Editing a nanobody against a response regulator receiver domain

The target is a response regulator receiver domain-containing protein from Oceanidesulfovibrio.

Target sequence, possibly one domain of the protein: MNVKFLHDNPAALQQCRQQLEQLGISVRAYSSAVTGIFALAFEGPSVAAVVSHCPMPGMRGEELLRLCNHVAPGVPVILVADDHRMDLASQGDLSAAFAVIRGALTAESLAPLLMQVMTLRPRQHPDFLYVV

Starting nanobody, numbered sequentially along the chain: QVQLQESGGGLVQPGGSLRLSCAASGLEYEVLDMSWYRQAPGKERELVATTSPSGSSIQYADSVKGRFTISRDNAKNTVSLQMNSLKPEDTAVYYCNLEQRIAGAIVEYWGQGTQVTVSS

Computed backbone of the complex, before any changes:
Amino acid sequence: MNVKFLHDNPAALQQCRQQLEQLGISVRAYSSAVTGIFALAFEGPSVAAVVSHCPMPGMRGEELLRLCNHVAPGVPVILVADDHRMDLASQGDLSAAFAVIRGALTAESLAPLLMQVMTLRPRQHPDFLYVV
Amino acid sequence: QVQLQESGGGLVQPGGSLRLSCAASGLEYEVLDMSWYRQAPGKERELVATTSPSGSSIQYADSVKGRFTISRDNAKNTVSLQMNSLKPEDTAVYYCNLEQRIAGAIVEYWGQGTQVTVSS
């Protein structure tokens, strides 16, 4: 039901996505955690990483991490929390996350983390899952 | 890649002491705050102590003030938590947290946690 938030984010997401694609990183975006995790379950072997806002509507960070690990074991998950959050403590056990970014999601802050991920998974990854 | 390795957890009697340590490796960017959090069963994770890069700004949860001491060694990229006068209420998994600044964002990394059990 948060259609307005999804529309309020398109510029930031679009800019980040465009910059990552200029670096050769393919991005697929989902506005729903359920839809994104379903797609991850189907495409998991070809997914290099999941980047998700935390919390997603109706899903705490710990739950999101658990589900991603269940459907695609070994795929790193990077969480993004708004700068004035957070109460990451209320999100449960986040130790399974590869990293948590506090602040605006930009290609400049994300690309170094994705390069670290590629070092851990030294194969070609055509897809990169982003969950809003 | 950044890795955080906690150590020093265990079982201890009330009134006892433990020292937790967290060694960080793979740090390629400016390191900011280092912190300890804890989570007891059925409860939310809470901040226990945090220290700034220089050690000039240190914060403790009210429930541990006077009993716990956070310290960091920037040469070894290690943060420690000296826990004295332990109580059963301190029983929890303790997590190391480290912040780096990457391109204007604060990026947090978490350790896997170490169990501390205080039982009579």
């Amino acid at each position: 039901m948060n259609v307005k938030f999804l529309h309020d984010n398109p510029a930031a997401l679009q800019q980040c996505r465009q910059q990552l694609e200029q670096l050769g990183i393919s991005v697929r975006a989902y506005s729903s955690a359920v839809t994104g995790i379903f797609a991850l379950a189907f495409e998991g072997p070809s997914v290099a990483a999941v980047v998700s806002h935390c919390p997603m509507p109706g899903m705490r960070g710990e739950e999101l991490l658990r589900l991603c690990n269940h459907v695609a074991p070994g795929v790193p998950v990077i969480l993004v929390a708004d700068d004035h959050r957070m109460d990451l403590a209320s999100q449960g056990d986040l130790s399974a996350a590869f990293a948590v970014i506090r602040g605006a999601l930009t290609a400049e802050s994300l690309a170094p983390l994705l390069m670290q991920v590629m070092t851990l998974r030294p194969r070609q990854h055509p897809d990169f899952l982003y969950v809003v | 890649q950044v890795q955080l390795q906690e150590s020093g957890g265990g079982l201890v009697q009330p009134g006892g002491s433990l020292r937790l340590s967290c060694a960080a490796s793979g740090l390629e960017y400016e390191v900011l705050d280092m912190s300890w959090y804890r989570q007891a069963p059925g409860k939310e994770r809470e901040l226990v102590a945090t220290t700034s890069p220089s050690g000039s700004s240190i914060q403790y949860a009210d429930s541990v003030k006077g009993r716990f001491t956070i310290s960091r060694d920037n040469a070894k990229n290690t943060v420690s938590l000296q826990m004295n006068s332990l109580k059963p209420e301190d029983t929890a998994v303790y997590y190391c947290n480290l912040e780096q600044r990457i391109a204007g964002a604060i990026v947090e990394y978490w350790g896997q946690g170490t169990q501390v059990t205080v039982s009579s």

Every structure and every effect on binding here comes from computation, not measurement.

True or false: Ala103Leu, in the binder's CDR3 loop, strengthens predicted binding. The starting design, our first incumbent, has no reliable docked position, so alanine has no known contacts.

Result: False; predicted binding gets weaker. The leucine variant cannot be placed reliably either, so contacts offer no explanation.

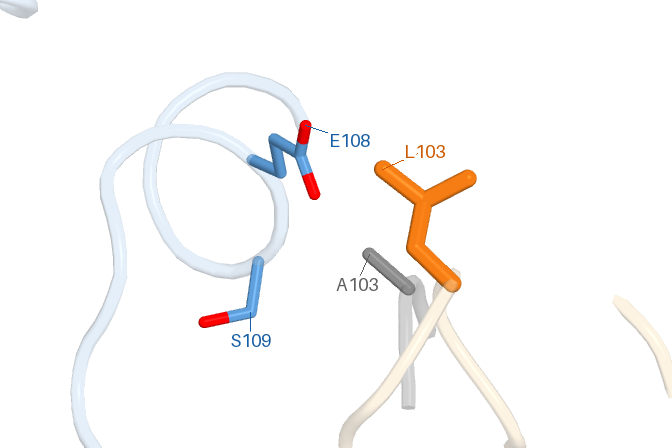
Ala103Leu near target Glu108 and Ser109, with the old side chain gray, the new one orange and target residues blue. These views use one predicted model apiece and draw its polar contacts as dashes; some don't hold up in repeat predictions, and the text doesn't count them.

Is Glu108Asn + Tyr109Phe, in CDR3 of the same unplaced binder, a favourable change?

Result: Yes, it is predicted to be favourable, and becomes the incumbent. Binder Asn108 rests against target Leu88, hydrogen-bonds to Arg102 and pairs backbones with Val100. Binder Phe109 meets target Ala99 and Leu113. The pair appears to anchor CDR3 along a target strand, though neither edit can be credited alone.

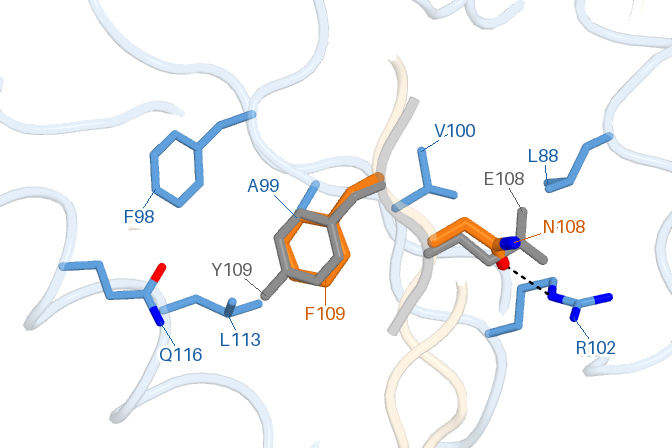
Glu108Asn + Tyr109Phe with target Leu88, Ala99, Val100, Arg102 and Leu113.

Would Ile106Arg leave the binder binding any differently? This CDR3 isoleucine makes a backbone hydrogen bond with target Arg102.

Result: Yes, much more strongly in the prediction, and the edit is carried forward. Arginine keeps that bond, lies against target Arg102 and adds a hydrogen bond to the backbone of His84. Its reach and hydrogen-bond donors probably outweigh the cost of bringing two positive charges together.

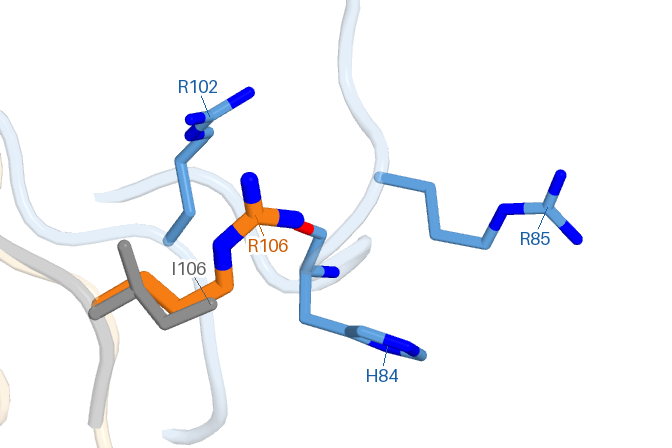
Ile106Arg with target His84, Arg85 and Arg102.

Would Asn108Phe make the binder worse or better? The asparagine touches target Leu88 and bonds with Val100 and Arg102.

Result: Much worse, as modelled. Phenylalanine sits against target Ser95 and Val100, and its backbone pairs with Phe98 instead. Binder Glu99 loses its salt bridge to target Arg102, and framework residues Tyr37 and Trp110 lose contacts. The bulky ring seems to displace the binder.

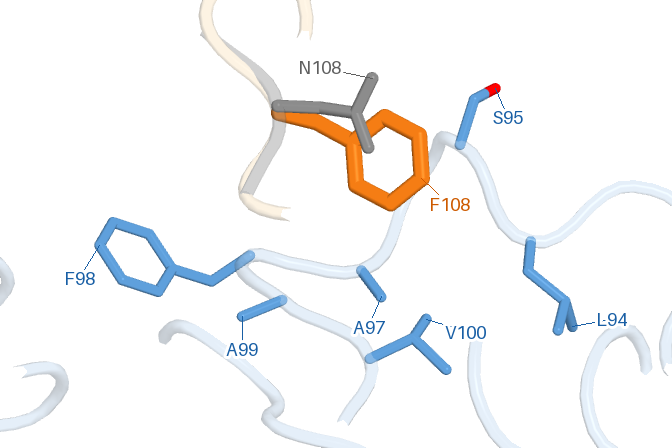
Asn108Phe near target Ser95, Phe98 and Val100, with the old binder laid onto the new pose.

Does Arg106Thr + Phe109Tyr help or harm? The arginine engages target His84 and Arg102, and the phenylalanine covers Ala99 and Leu113.

Result: It harms predicted binding greatly. Threonine only grazes target Val100, tyrosine only grazes Gln116, and binder Val107 leaves target Ile101. Lost reach at one position or an added hydroxyl on a nonpolar patch at the other could be responsible.

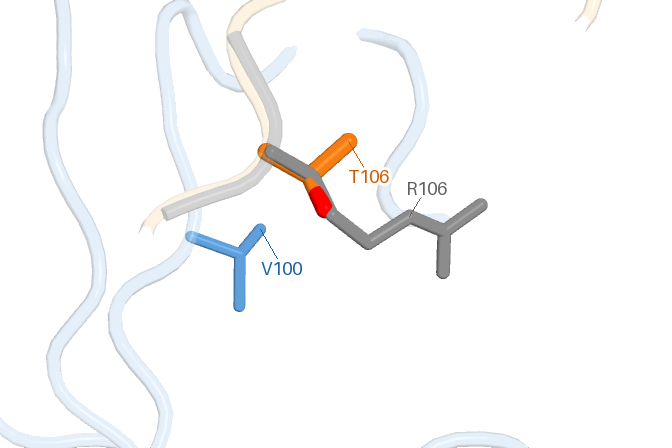
Arg106Thr near target Val100, with the old binder laid onto the new pose.

Does Asn108Gln impair binding? It lengthens by one carbon the binder residue that contacts target Leu88, Val100 and Arg102.

Result: Yes, predicted binding is severely impaired. Glutamine merely brushes target Ala99 and Val100, both hydrogen bonds disappear, and the binder's Glu99 salt bridge breaks. An amide is apparently not enough unless it sits at the right distance from the backbone.

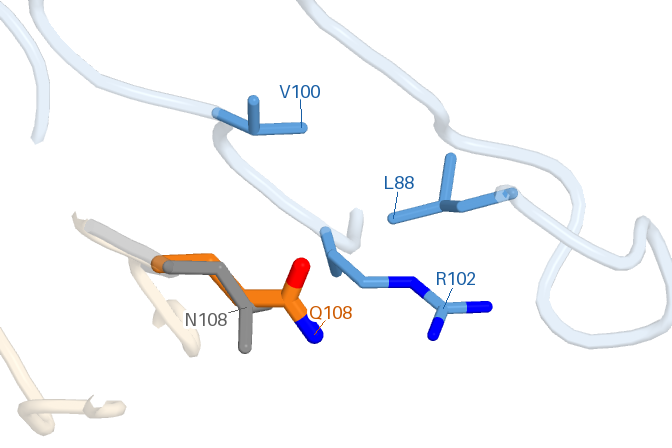
Asn108Gln with target Leu88, Val100 and Arg102.

True or false: Arg106Leu + Phe109Leu strengthens binding. The old residues contact target His84 and Arg102, and Ala99 and Leu113, respectively.

Result: False; predicted binding gets far weaker, and no reliable pose remains. Leucine offers neither arginine's side-chain hydrogen bonds nor phenylalanine's broad face, but the two losses cannot be separated here.

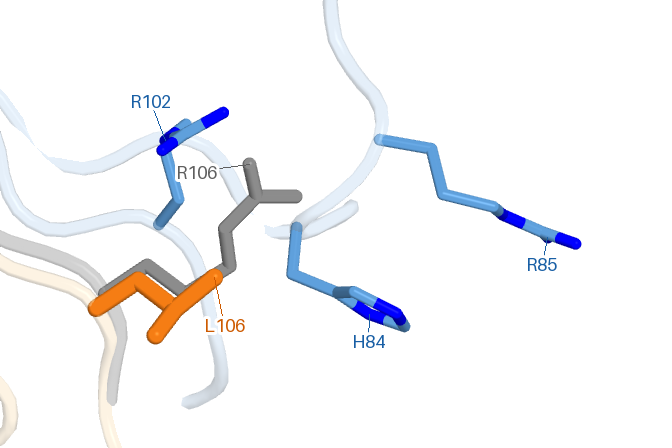
Arg106Leu with target His84, Arg85 and Arg102.

Is Asn108Met favourable? It puts a flexible nonpolar chain where the binder's amide meets target Leu88, Val100 and Arg102.

Result: No, it is predicted to be very unfavourable. Methionine keeps the Val100 backbone bond and lies against target Leu88 and Arg102, but loses the hydrogen bond to Arg102. Binder Tyr37 and Trp110 also lose contacts. Packing seems a poor substitute for that bond.

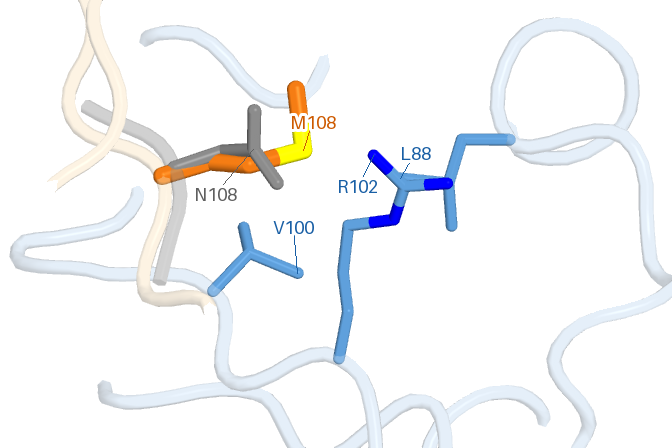
Asn108Met with target Leu88, Val100 and Arg102.

Would Ile102Val change binding? This CDR3 isoleucine rests on Ser109 and Pro112 in a target helix.

Result: Yes, the binder is expected to bind more weakly. Valine keeps both contacts, and binder Gln1 gains one with target Phe98, so the contacts do not explain the decline. The smaller side chain may simply cover less surface.

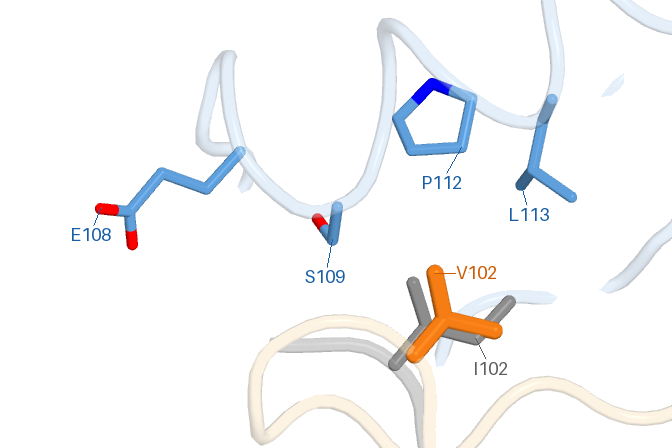
Ile102Val with target Glu108, Ser109, Pro112 and Leu113.

Would Tyr29Arg + Ala105Gly make binding worse or better? Tyr29, in CDR1, leans on target Pro112, while Ala105, in CDR3, lightly touches target Ile101, Arg102 and Ser109.

Result: Far worse in the prediction, with no dependable pose. Removing an aromatic ring from the proline could be costly, as could loosening CDR3 with glycine.

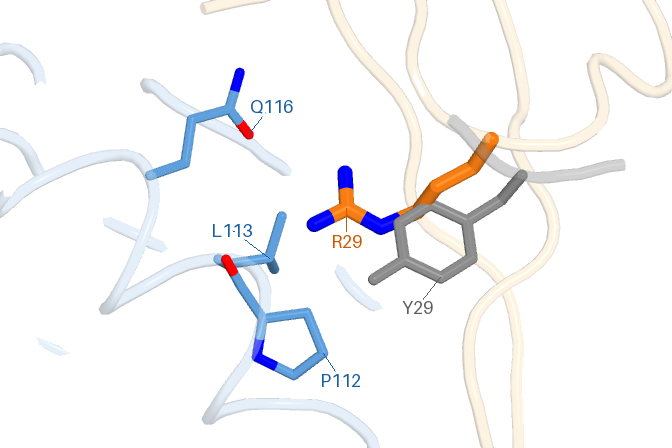
Tyr29Arg with target Pro112, Leu113 and Gln116.

Does Ile102Leu + Arg106Thr help or harm? The isoleucine contacts target Ser109 and Pro112, and the arginine holds His84 and Arg102.

Result: It does great harm to modelled binding, and the binder can no longer be placed with confidence. Both variants containing Thr106 fare badly, which casts suspicion on it, but neither isolates it.

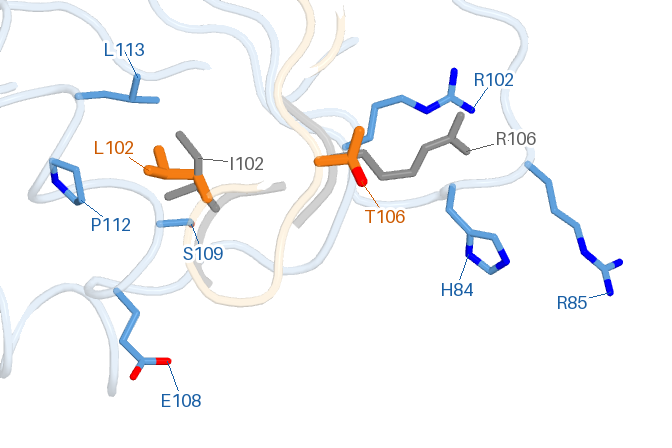
Ile102Leu + Arg106Thr with target His84, Arg102, Ser109 and Pro112.

Does Leu32Gly impair binding? This CDR1 leucine has no consistent contact with the target.

Result: No, it improves predicted binding, and this design becomes the incumbent. Glycine makes no consistent contact either, so the effect is presumably indirect, perhaps letting the binder's loops settle differently.

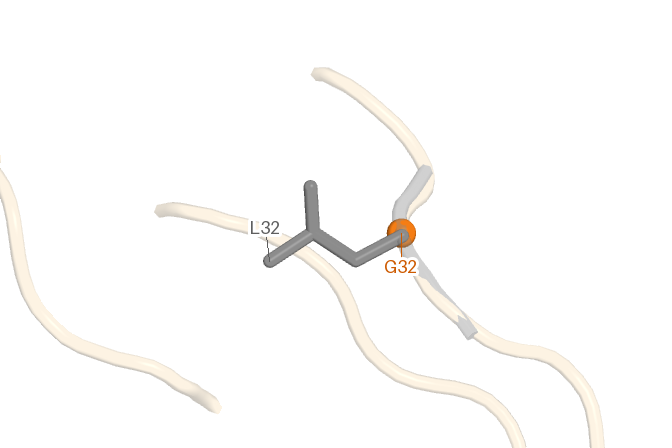
Leu32Gly, with no target residue close enough to be drawn.

True or false: Ala103His + Phe109Trp strengthens binding. The alanine sits against target Glu108 and Ser109, and the phenylalanine against Ala99 and Leu113.

Result: False; predicted binding falls sharply. Histidine keeps only target Glu108. Tryptophan adds target Phe98 and Gln116 to the old contacts, but binder Val107 loses target Ile101. One or both larger side chains may lift the loop out of place.

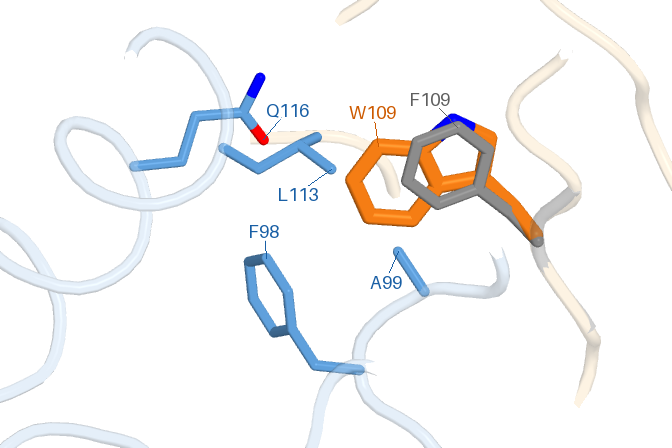
Phe109Trp with target Phe98, Ala99, Leu113 and Gln116.

Is Glu28Phe favourable? This CDR1 glutamate only skims target Gln116.

Result: No, it is strongly unfavourable as computed. Phenylalanine finds no lasting partner. Binder Tyr95 gains a hydrogen bond to target Asp93, but binder Asn108 loses its bond to target Arg102, and Tyr37 leaves target Leu88. This suggests a shifted pose, though the local contacts do not show why.

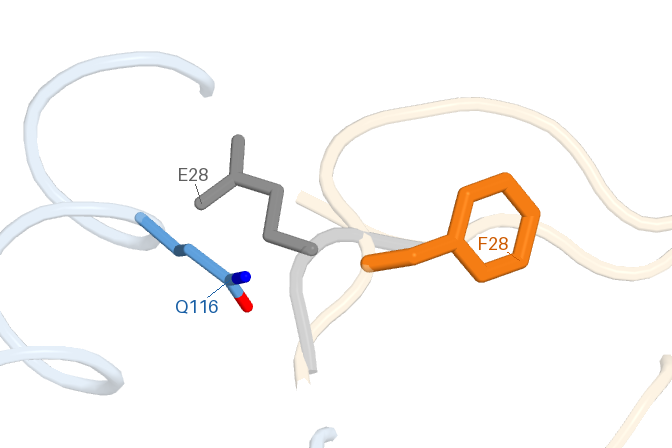
Glu28Phe near target Gln116.

Would Arg106Ile, restoring the original residue, alter binding? In the incumbent, the arginine both packs against and hydrogen-bonds with target His84 and Arg102.

Result: Yes, predicted binding is much weaker. Isoleucine keeps the packing and backbone bond with target Arg102 but loses His84 entirely, and binder Tyr37 leaves target Leu88. This single edit supports the idea that reaching His84 is what makes arginine valuable.

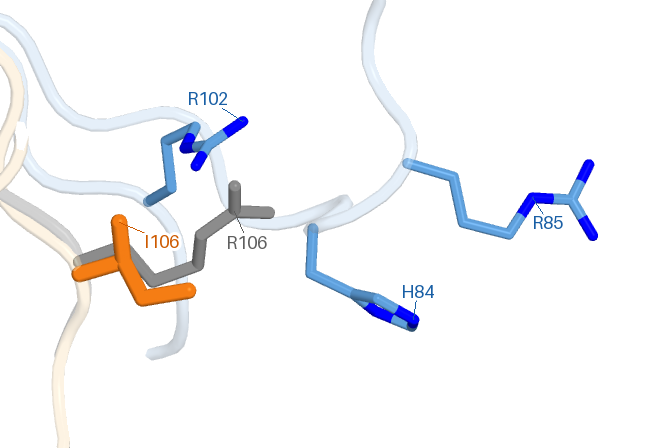
Arg106Ile with target His84, Arg85 and Arg102.

Would Ile102Val be worse or better now that the binder carries Gly32? The isoleucine still contacts target Ser109 and Pro112.

Result: Worse again in the prediction. This time valine keeps only target Ser109. The decline in both backgrounds suggests that isoleucine's extra carbon helps it fit against the helix.

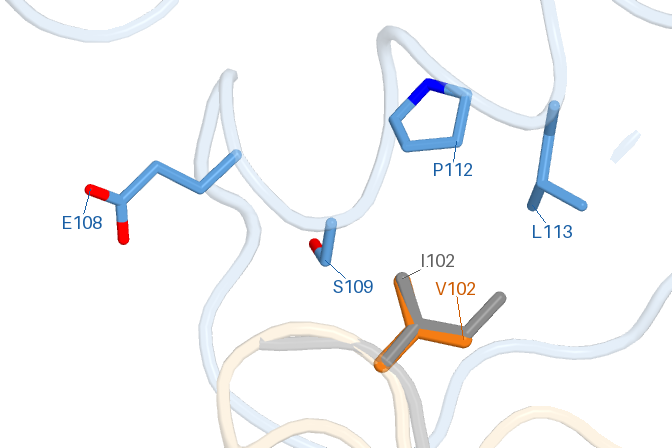
Ile102Val beside target Glu108, Ser109, Pro112 and Leu113.

Does Ala105Ser help or harm? The binder's alanine makes only glancing contact with target Ile101, Arg102 and Ser109.

Result: It harms computed binding badly. Serine still grazes target Ile101 and Ser109, but binder Tyr29, Tyr37 and Ile102 lose their contacts with target Pro112, Leu88 and Ser109, respectively. The hydroxyl may disturb the loop's shape or seating.

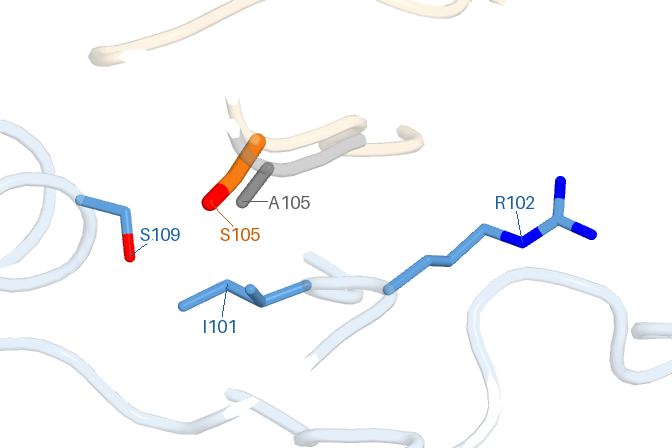
Ala105Ser with target Ile101, Arg102 and Ser109.

Does Asn108Leu impair binding? Leucine resembles in shape the asparagine that touches target Leu88 and bonds with Val100 and Arg102.

Result: Yes, predicted binding is heavily impaired. Leucine keeps the Val100 backbone bond and lies against target Arg102 without hydrogen-bonding to it. The binder's Glu99 salt bridge and its Arg106 bond to target His84 also vanish. Every replacement for Asn108 loses the hydrogen bond to Arg102, suggesting that it helps organise the interface.

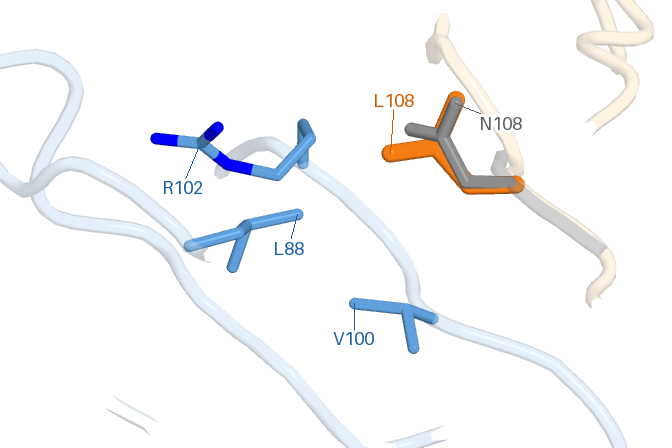
Asn108Leu with target Leu88, Val100 and Arg102.

The best design overall carries Leu32Gly + Ile106Arg + Glu108Asn + Tyr109Phe. It has a confidently modelled interface and is predicted to bind far better than the start.

Final sequence: QVQLQESGGGLVQPGGSLRLSCAASGLEYEVGDMSWYRQAPGKERELVATTSPSGSSIQYADSVKGRFTISRDNAKNTVSLQMNSLKPEDTAVYYCNLEQRIAGARVNFWGQGTQVTVSS

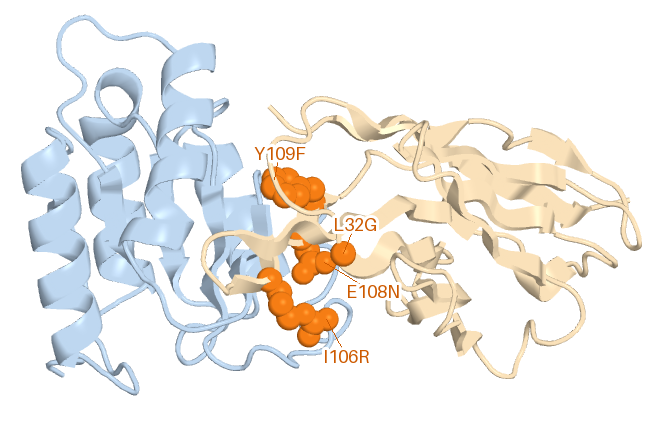
The final complex, with the target pale blue, the binder pale orange and side chains that differ from the start as orange spheres.

The predictions favour a CDR3 that pairs its backbone with the target strand at Val100 and Arg102. Around target Arg102, they favour a short amide at binder position 108, an acidic partner at 99, and an arginine at 106 that also reaches His84. Binder Val107 and Phe109 supply nonpolar cover for target Ala99, Ile101 and Leu113, while binder Ile102, Ala103 and Tyr29 fit the helix from Glu108 to Pro112. Away from the contacts, glycine is preferred to leucine at binder position 32.

The framework also contributes, through residues that are never edited. Binder Tyr37 lies against target Leu88 and Ala89, and Trp110 against Leu94 and Ser95, while binder Glu44 and Arg45 form salt bridges with target Arg60 and Asp93.

The predictions argue against longer or nonpolar side chains at binder position 108, shorter ones at 106, valine at 102, serine at 105 and phenylalanine at 28. Enlarging Ala103 or replacing Phe109 also looks risky, though that evidence comes from combined edits or an unplaced binder.